Student: The target is ATP synthase subunit alpha from Archaea, possibly just one domain of it: MSAEIFKVAGPVVVATGMDAQMYDVVYVGKEELMGEVIQIEGEKSYIQVYEDTTGVKPGEPVKKHRTTTIRRTRSGPTRLDL

The starting binder is an antibody Fv, numbered sequentially along each chain: VH: QVQLQESGPGLVKPSETLSLTCTVSGFSIRKADWHWVRQAPGKGLEWLGVIDKSGSTSYNTPFTSRLTISVDTSKNQFSLKLSSVTAADTAVYYCARRYLRTLDHWGQGTLVTVSS VL: EIVLTQSPDFQSVTPKEKVTITCRASQSVSLLLHWYQQKPDQSPKLLIKHALKLMSGIPSRFSGSGSGTDFTLTINSLEAEDAATYYCQQSDDTPWTFGQGTKLEIK

The predicted pose of the binder on its target:
Amino acid sequence: MSAEIFKVAGPVVVATGMDAQMYDVVYVGKEELMGEVIQIEGEKSYIQVYEDTTGVKPGEPVKKHRTTTIRRTRSGPTRLDL
Amino acid sequence: QVQLQESGPGLVKPSETLSLTCTVSGFSIRKADWHWVRQAPGKGLEWLGVIDKSGSTSYNTPFTSRLTISVDTSKNQFSLKLSSVTAADTAVYYCARRYLRTLDHWGQGTLVTVSS
Amino acid sequence: EIVLTQSPDFQSVTPKEKVTITCRASQSVSLLLHWYQQKPDQSPKLLIKHALKLMSGIPSRFSGSGSGTDFTLTINSLEAEDAATYYCQQSDDTPWTFGQGTKLEIK
Repeated sequence: MSAEIFKVAGPVVVATGMDAQMYDVVYVGKEELMGEVIQIEGEKSYIQVYEDTTGVKPGEPVKKHRTTTIRRTRSGPTRLDL
Repeated sequence: QVQLQESGPGLVKPSETLSLTCTVSGFSIRKADWHWVRQAPGKGLEWLGVIDKSGSTSYNTPFTSRLTISVDTSKNQFSLKLSSVTAADTAVYYCARRYLRTLDHWGQGTLVTVSS
Repeated sequence: EIVLTQSPDFQSVTPKEKVTITCRASQSVSLLLHWYQQKPDQSPKLLIKHALKLMSGIPSRFSGSGSGTDFTLTINSLEAEDAATYYCQQSDDTPWTFGQGTKLEIK
């Protein structure tokens, strides 16, 4: 399974095939534009790209910034929810 | 326009718990991650920690045993509790919103003095 | 923990001159380095995100450059209102950390 671009919508790139976590830093496309995961929905990761996405197309690769060395925060005290 | 405002007692006795609340207006607290940062008088900025949309927290190393950050979604507020305070905890405390791995909106800050 | 070291700590500058502030990270933070301005008795204000990108409403005399470990904030023609303390901040890894600050004064 390879991580690749599913859809480009302005500054947001949707990727599939990526084992991503919220806020992972990623590189999208052949130009390796930097962005971060802002939403995960099933197999789709929504990436807010920091750089101009002109010319980025579906099917181009997506890579993580580095191998899972940045972790989500550990579960802490539960917020009060009503 | 999103606004953040810190509130809480300005004076706390040593060994007690510092408790602050950040009230968020113009934005749903559920839709972002929220940070606390402090600044001792005349000193630089020190990141304290964050609570994310899922309720998970991450705290700066010196505070892992003393700091609790929590959210009250019904009041659109998040809070900070820092236990066992000393004079070294005297600072201006800021709440802030995460935006694309930055802190784009900050409260005005509230001075908390730790003194007998 | 990623340490950010700013240079200089203090600078007194004549209006209209160019100001350069540097920030060096103890390890690469890619583009995840941001600049804040803090005027006396005010909260910090985000000026430049992701090393290079000017926030909306910030005058074009401000610019940022660099990636990895070496970063620069430039003020191309200093105005009196730019007197403030400037902080770099990294968000590559927790804990998020700030530089020690650079105080600018106007002559």

How does it sit?

Tutor: The structures and binding outcomes here all come from a prediction model, not from measurement. Heavy-chain D33, K53 and R98 gather around target Y23. In CDR-H3, heavy-chain L100 lies against target E36 and Q48, while heavy-chain R101 reaches target Y23, V25 and E36. Light-chain S30 and L31 cover target M34, light-chain L32 and H50 meet target Y50, and light-chain D92 engages target H65 and R66. Each mutant is compared with the template, the best design so far.

Student: Heavy-chain R98 rests against target Y23. What does R98F do?

Tutor: Computed binding goes down. No reliable pose emerges, so I can only infer that a rigid ring substitutes poorly for flexible, charged arginine.

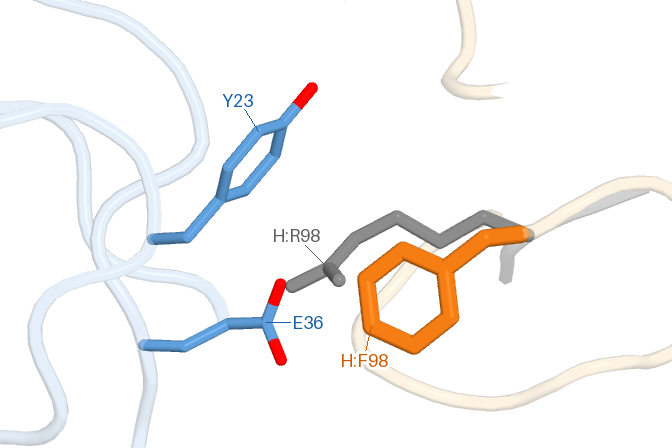
Heavy-chain R98F is overlaid on the template pose near target Y23 and E36, with the old side chain gray, the new orange and the target blue. Dashes in these pictures mark polar contacts in a single prediction; the description keeps to bonds found in a majority of the models.

Student: What about heavy-chain R98K, keeping the charge beside target Y23, with heavy-chain S56L, where serine has no steady contact?

Tutor: Again computed binding goes down, with no dependable pose. Lysine may lack arginine's flat stacking surface, but either replacement could be responsible.

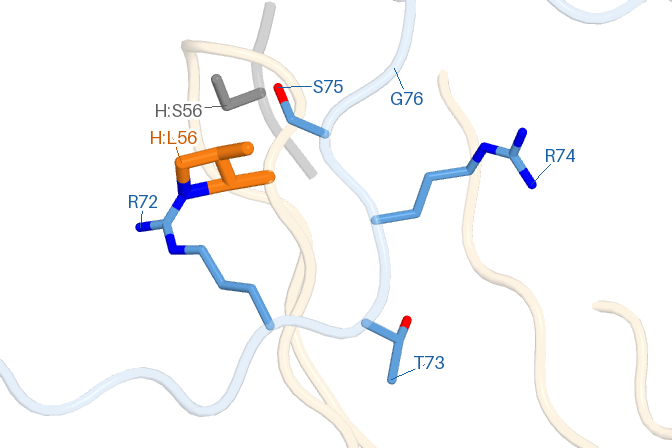
Heavy-chain S56L is shown beside target R72 through G76.

Student: Heavy-chain I51 grazes target R79. How does I51W fare with heavy-chain S56H?

Tutor: Computed binding holds about level. The pose shifts, but neither ring finds a steady partner, so the added bulk seems to go unused.

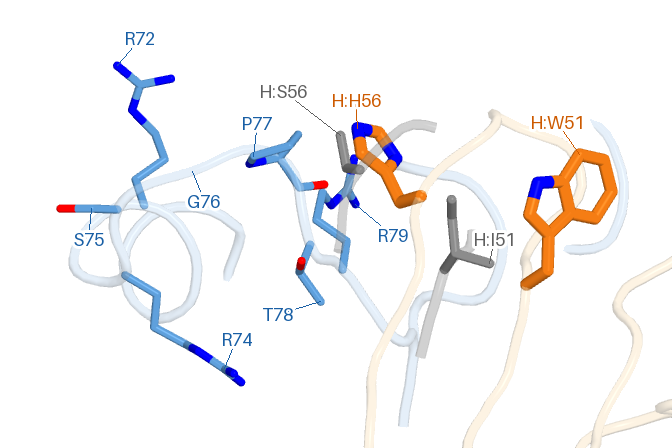
Heavy-chain I51W and S56H appear near target R72 and R74 through R79.

Student: Heavy-chain S58 only brushes target T73. And S58N?

Tutor: There is little change in computed binding. Asparagine makes no lasting contact, and the lost touch was probably worth little.

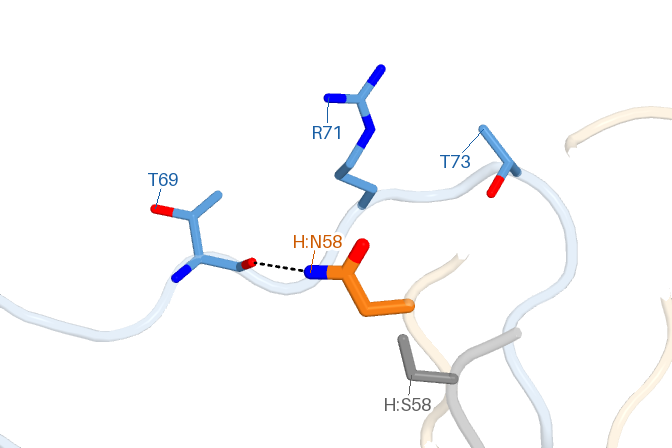
Heavy-chain S58N is drawn with target T69, R71 and T73.

Student: Heavy-chain L100 lies against target E36 and Q48. What happens with L100Y?

Tutor: It sends computed binding down. The mutant cannot be placed confidently; perhaps tyrosine is too bulky against these target strands.

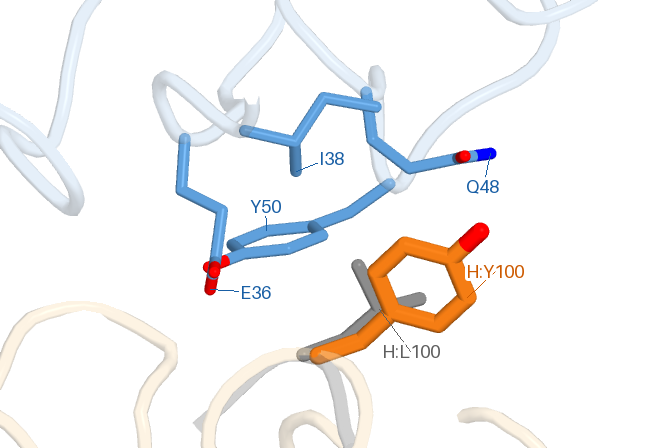
Heavy-chain L100Y is overlaid on the template pose by target E36, I38, Q48 and Y50.

Student: Take heavy-chain T57S with light-chain D92Y. The threonine's backbone hydrogen-bonds to target T73, while the aspartate hydrogen-bonds to target H65 and forms a salt bridge with target R66.

Tutor: Computed binding goes down, and the pose is uncertain. Losing the salt bridge is a plausible cause, since serine could keep a backbone bond, but neither replacement is isolated.

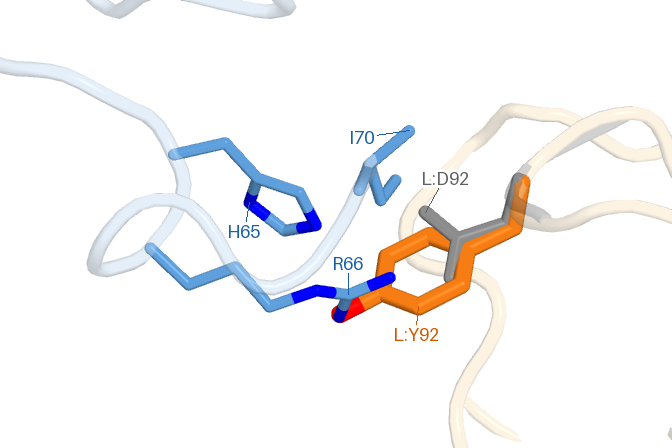
Light-chain D92Y is overlaid on the template pose near target H65, R66 and I70.

Student: Light-chain L31 leans on target M34. What about L31F?

Tutor: Down goes computed binding, without a trustworthy pose. Both side chains are hydrophobic, so shape may be the difficulty.

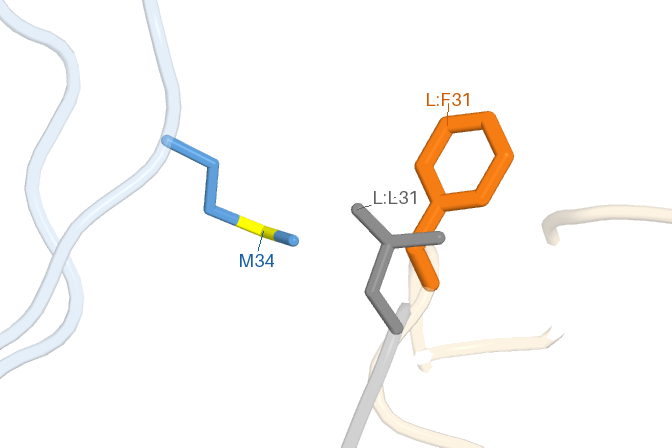
Light-chain L31F is shown with target M34.

Student: Suppose heavy-chain S56N, at that free position, accompanies heavy-chain L100S, at the contact with target E36 and Q48.

Tutor: The pair takes computed binding down. No convincing pose explains it, though serine would plausibly give up leucine's nonpolar packing.

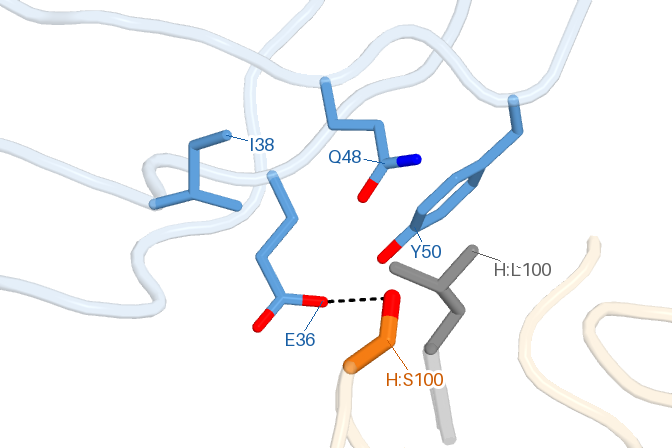
Heavy-chain L100S appears beside target E36, I38, Q48 and Y50.

Student: And heavy-chain S56D with light-chain K53M, where lysine skims target Y50?

Tutor: Computed binding stays about the same. Despite a shifted pose, aspartate finds no steady partner and methionine still only skims target Y50. The starting design remains the template.

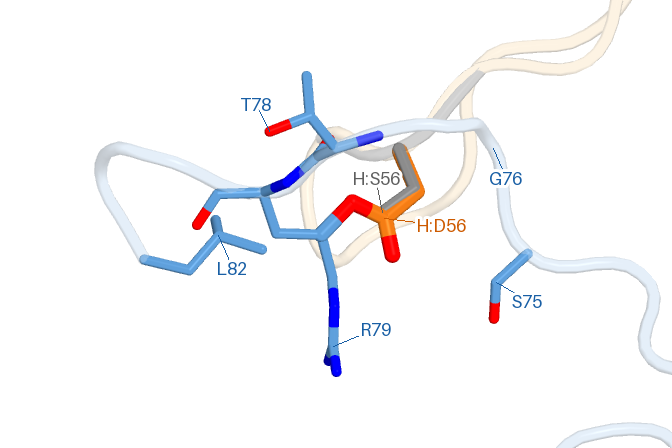
Heavy-chain S56D is shown near target S75, G76, T78, R79 and L82, with the template overlaid on the mutant's pose.

Student: Heavy-chain D33 both presses against target Y23 and hydrogen-bonds to it. What does D33P do?

Tutor: Computed binding goes up sharply, and this mutant becomes the template. In a shifted pose, proline contacts target Y23 and I70, while heavy-chain K53 also loses its hydrogen bond to target Y23. A compact nonpolar ring may suit this patch better than a charge that is costly to bury.

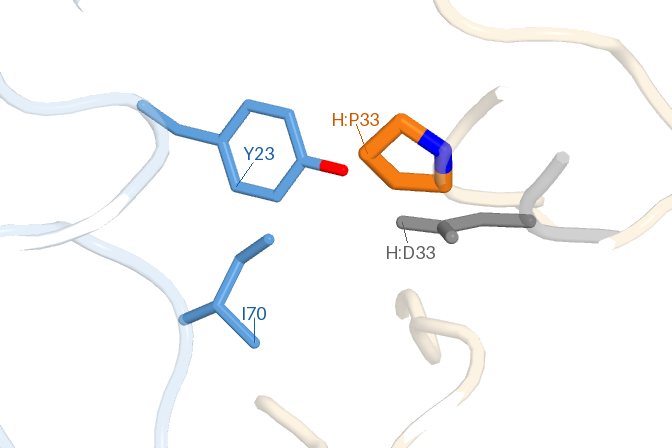
Heavy-chain D33P is drawn with target Y23 and I70.

Student: Now heavy-chain V50 meets target I70, and heavy-chain S56 grazes target I70, R71 and R72. What about V50P with S56N?

Tutor: Computed binding goes up, and both replacements join the template. The pose moves again: heavy-chain P50 and D52 meet target L82, heavy-chain N56 brushes target L80 and L82, and light-chain D93 reaches target R66. Enclosing that terminal leucine may explain the gain, though neither replacement earns the credit alone.

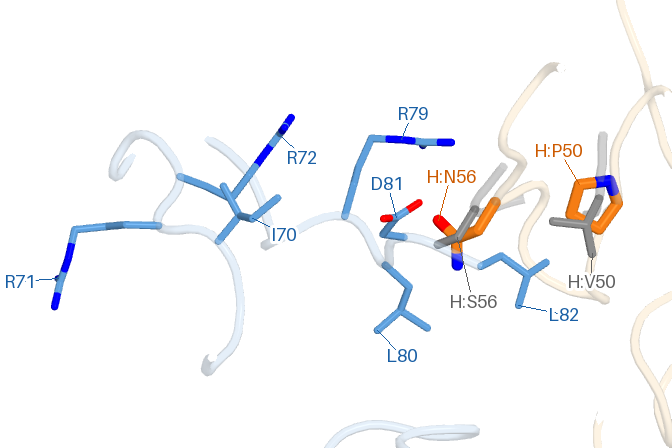
Heavy-chain V50P and S56N appear with target I70 through R72 and R79 through L82.

Student: Heavy-chain P50 touches target L82, and light-chain L31 now touches target E51. What if heavy-chain P50V comes with light-chain L31Y?

Tutor: Computed binding goes down steeply. Valine still reaches target L82, but the pose shifts and tyrosine settles on target M34. Light-chain S30 loses target M34 and light-chain L32 loses target Y50. The ring may displace its neighbors, although the reversion could also contribute.

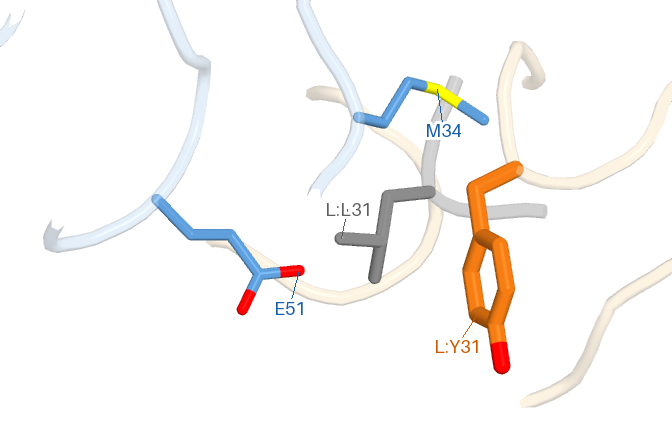
Light-chain L31Y is shown with target M34 and E51.

Student: Heavy-chain P33 sits against target Y23 and L82, and heavy-chain G55 grazes target R79. How do P33Y and G55Q fare?

Tutor: They drive computed binding far down. Tyrosine keeps target Y23 and hydrogen-bonds to target R71, while glutamine holds nothing steadily. In the altered pose, heavy-chain P50 and D52 lose target L82, and heavy-chain R101 loses its bond to the target Y23 backbone. Tyrosine may be too large here, but it is not tested alone.

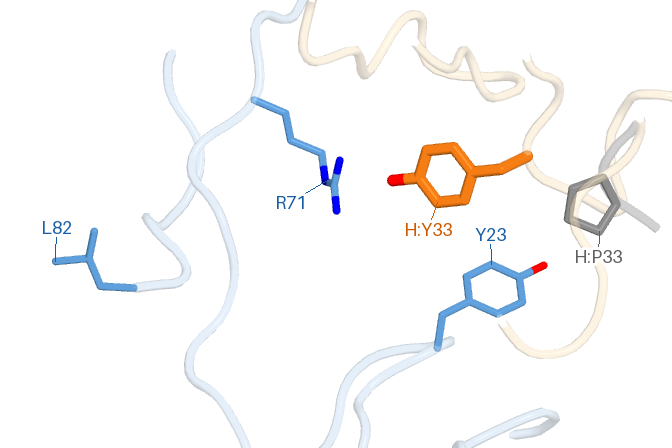
Heavy-chain P33Y is drawn with target Y23, R71 and L82.

Student: Consider heavy-chain N56G with light-chain L31A, trimming the asparagine near target L80 and L82 and the leucine on target E51.

Tutor: Computed binding goes down. The binder shifts, leaving glycine just grazing target R71 and alanine target M34. Heavy-chain D52 loses target L82 and light-chain S30 loses target M34, suggesting that one or both trimmed side chains help position their neighbors.

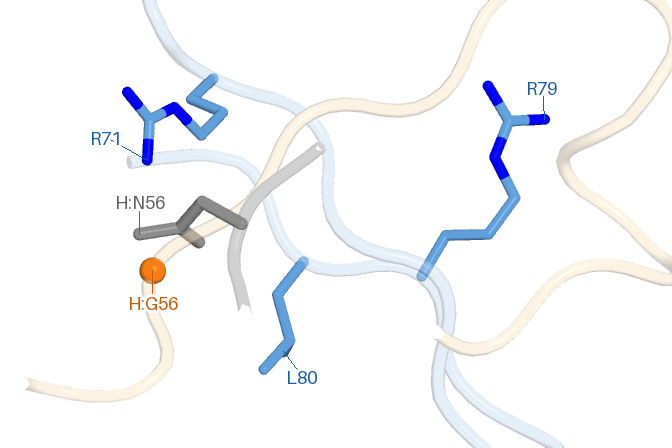
Heavy-chain N56G appears near target R71, R79 and L80.

Student: In this template, heavy-chain R98 only skims target Y23 and L82. What does R98F do here?

Tutor: It brings computed binding down. Phenylalanine lies against target Y23 and E36, but the pose changes: heavy-chain P50 and D52 trade target L82 for I70, and heavy-chain R101 loses its bond to target Y23. The local gain seems to cost the wider arrangement.

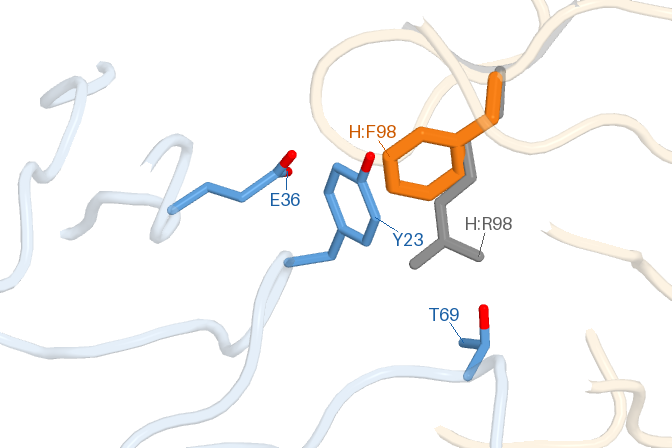
Heavy-chain R98F is shown by target Y23, E36 and T69, with the template overlaid on the mutant's pose.

Student: Heavy-chain R101 hydrogen-bonds to the target Y23 backbone, rests on target V25 and bonds through its own backbone to target E36. What about R101E plus heavy-chain N56D, near target L80 and L82?

Tutor: Computed binding goes down a long way, with no reliable pose. Reversing the charge beside target E36 probably causes repulsion, though the added aspartate may share the blame.

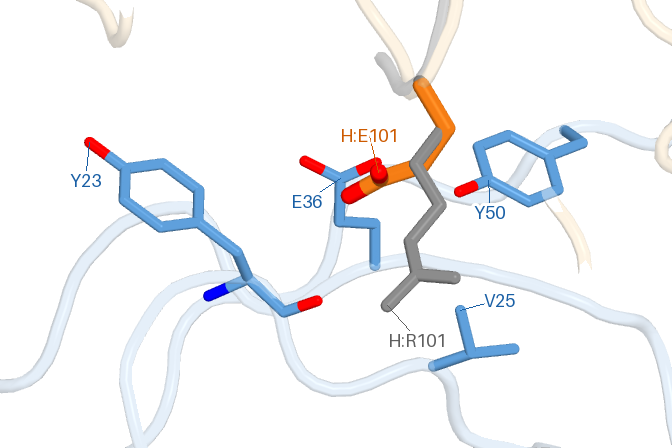
Heavy-chain R101E is overlaid on the template pose near target Y23, V25, E36 and Y50.

Student: Heavy-chain S58 now hydrogen-bonds to target D81. How does S58N do in this setting?

Tutor: Computed binding hardly moves, so the template keeps serine. Asparagine contacts target R79 and L80, bonding to the latter's backbone. Heavy-chain N56 meets target P77, and heavy-chain T57 gains backbone bonds to target P77 and R79. However, heavy-chain R101 loses its bond to target Y23, so gains and losses may cancel.

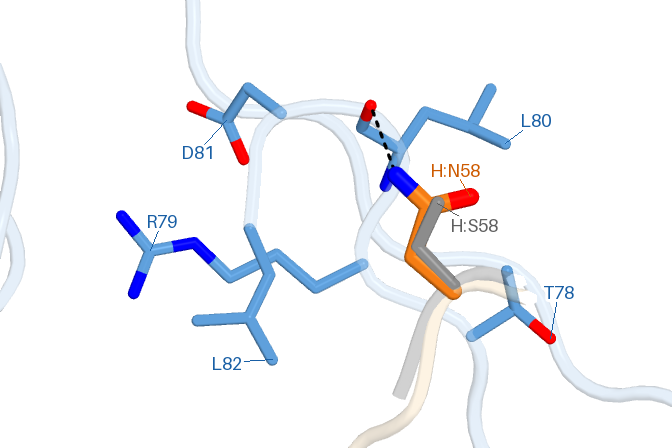
Heavy-chain S58N appears by target T78 through L82, with the template overlaid on the mutant's pose.

Student: Heavy-chain L100 now rests on target Q48 and Y50. What does L100Y do here?

Tutor: Computed binding goes down sharply. Tyrosine keeps both partners, heavy-chain D52 gains a hydrogen bond to target Y23, and heavy-chain R98 a salt bridge with target E36. Yet heavy-chain R101 loses its backbone bond to target E36, and light-chain S30 and L31 lose target M34 and E51. The larger ring may pry those contacts apart.

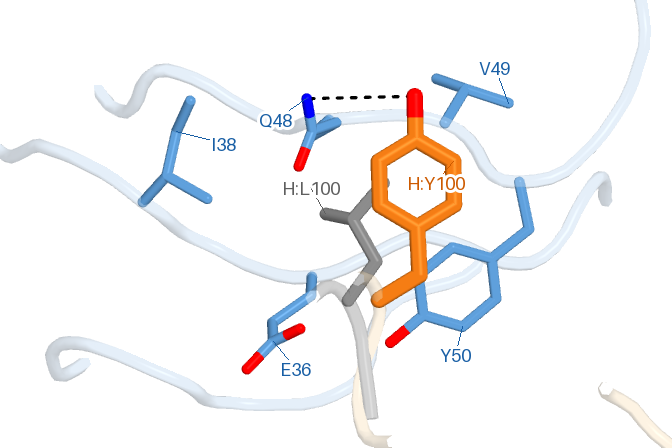
Heavy-chain L100Y is drawn with target E36, I38 and Q48 through Y50.

Student: Which design comes out best overall?

Tutor: The one carrying heavy-chain D33P, V50P and S56N, with a confidently predicted interface and computed binding far above the start: VH: QVQLQESGPGLVKPSETLSLTCTVSGFSIRKAPWHWVRQAPGKGLEWLGPIDKSGNTSYNTPFTSRLTISVDTSKNQFSLKLSSVTAADTAVYYCARRYLRTLDHWGQGTLVTVSS VL: EIVLTQSPDFQSVTPKEKVTITCRASQSVSLLLHWYQQKPDQSPKLLIKHALKLMSGIPSRFSGSGSGTDFTLTINSLEAEDAATYYCQQSDDTPWTFGQGTKLEIK

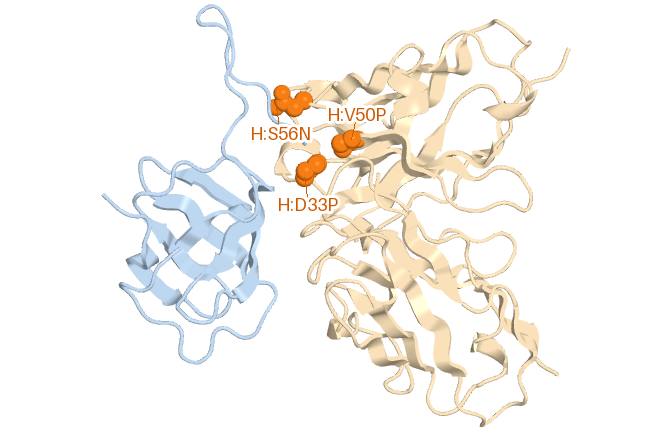
The final complex shows the target in pale blue and the binder in pale orange, with side chains that differ from the start as orange spheres.

Student: What does this target want from a binder?

Tutor: The predictions favor compact nonpolar side chains around target Y23 and L82: proline at heavy-chain 33 most clearly, then proline at heavy-chain 50 paired with asparagine at 56. In heavy-chain CDR-H3, they favor arginine at 98, leucine at 100 against target Q48 and Y50, and arginine at 101 beside target Y23, V25 and E36. They also favor light-chain leucines at 31 and 32 over target M34, Y50 and E51, and aspartate at light-chain 92 facing target H65 and R66. The evidence for heavy-chain 101 and light-chain 92 comes from paired replacements, and for light-chain 32 from contacts alone.

They argue against aromatic rings at heavy-chain 98 and 100 or light-chain 31. Less certainly, they disfavor tyrosine at heavy-chain 33 or light-chain 92, an acid at heavy-chain 101, and shrinking heavy-chain L100 or light-chain L31. New contacts alone do not ensure better computed binding, so judge each replacement by what its neighbors gain and lose as well.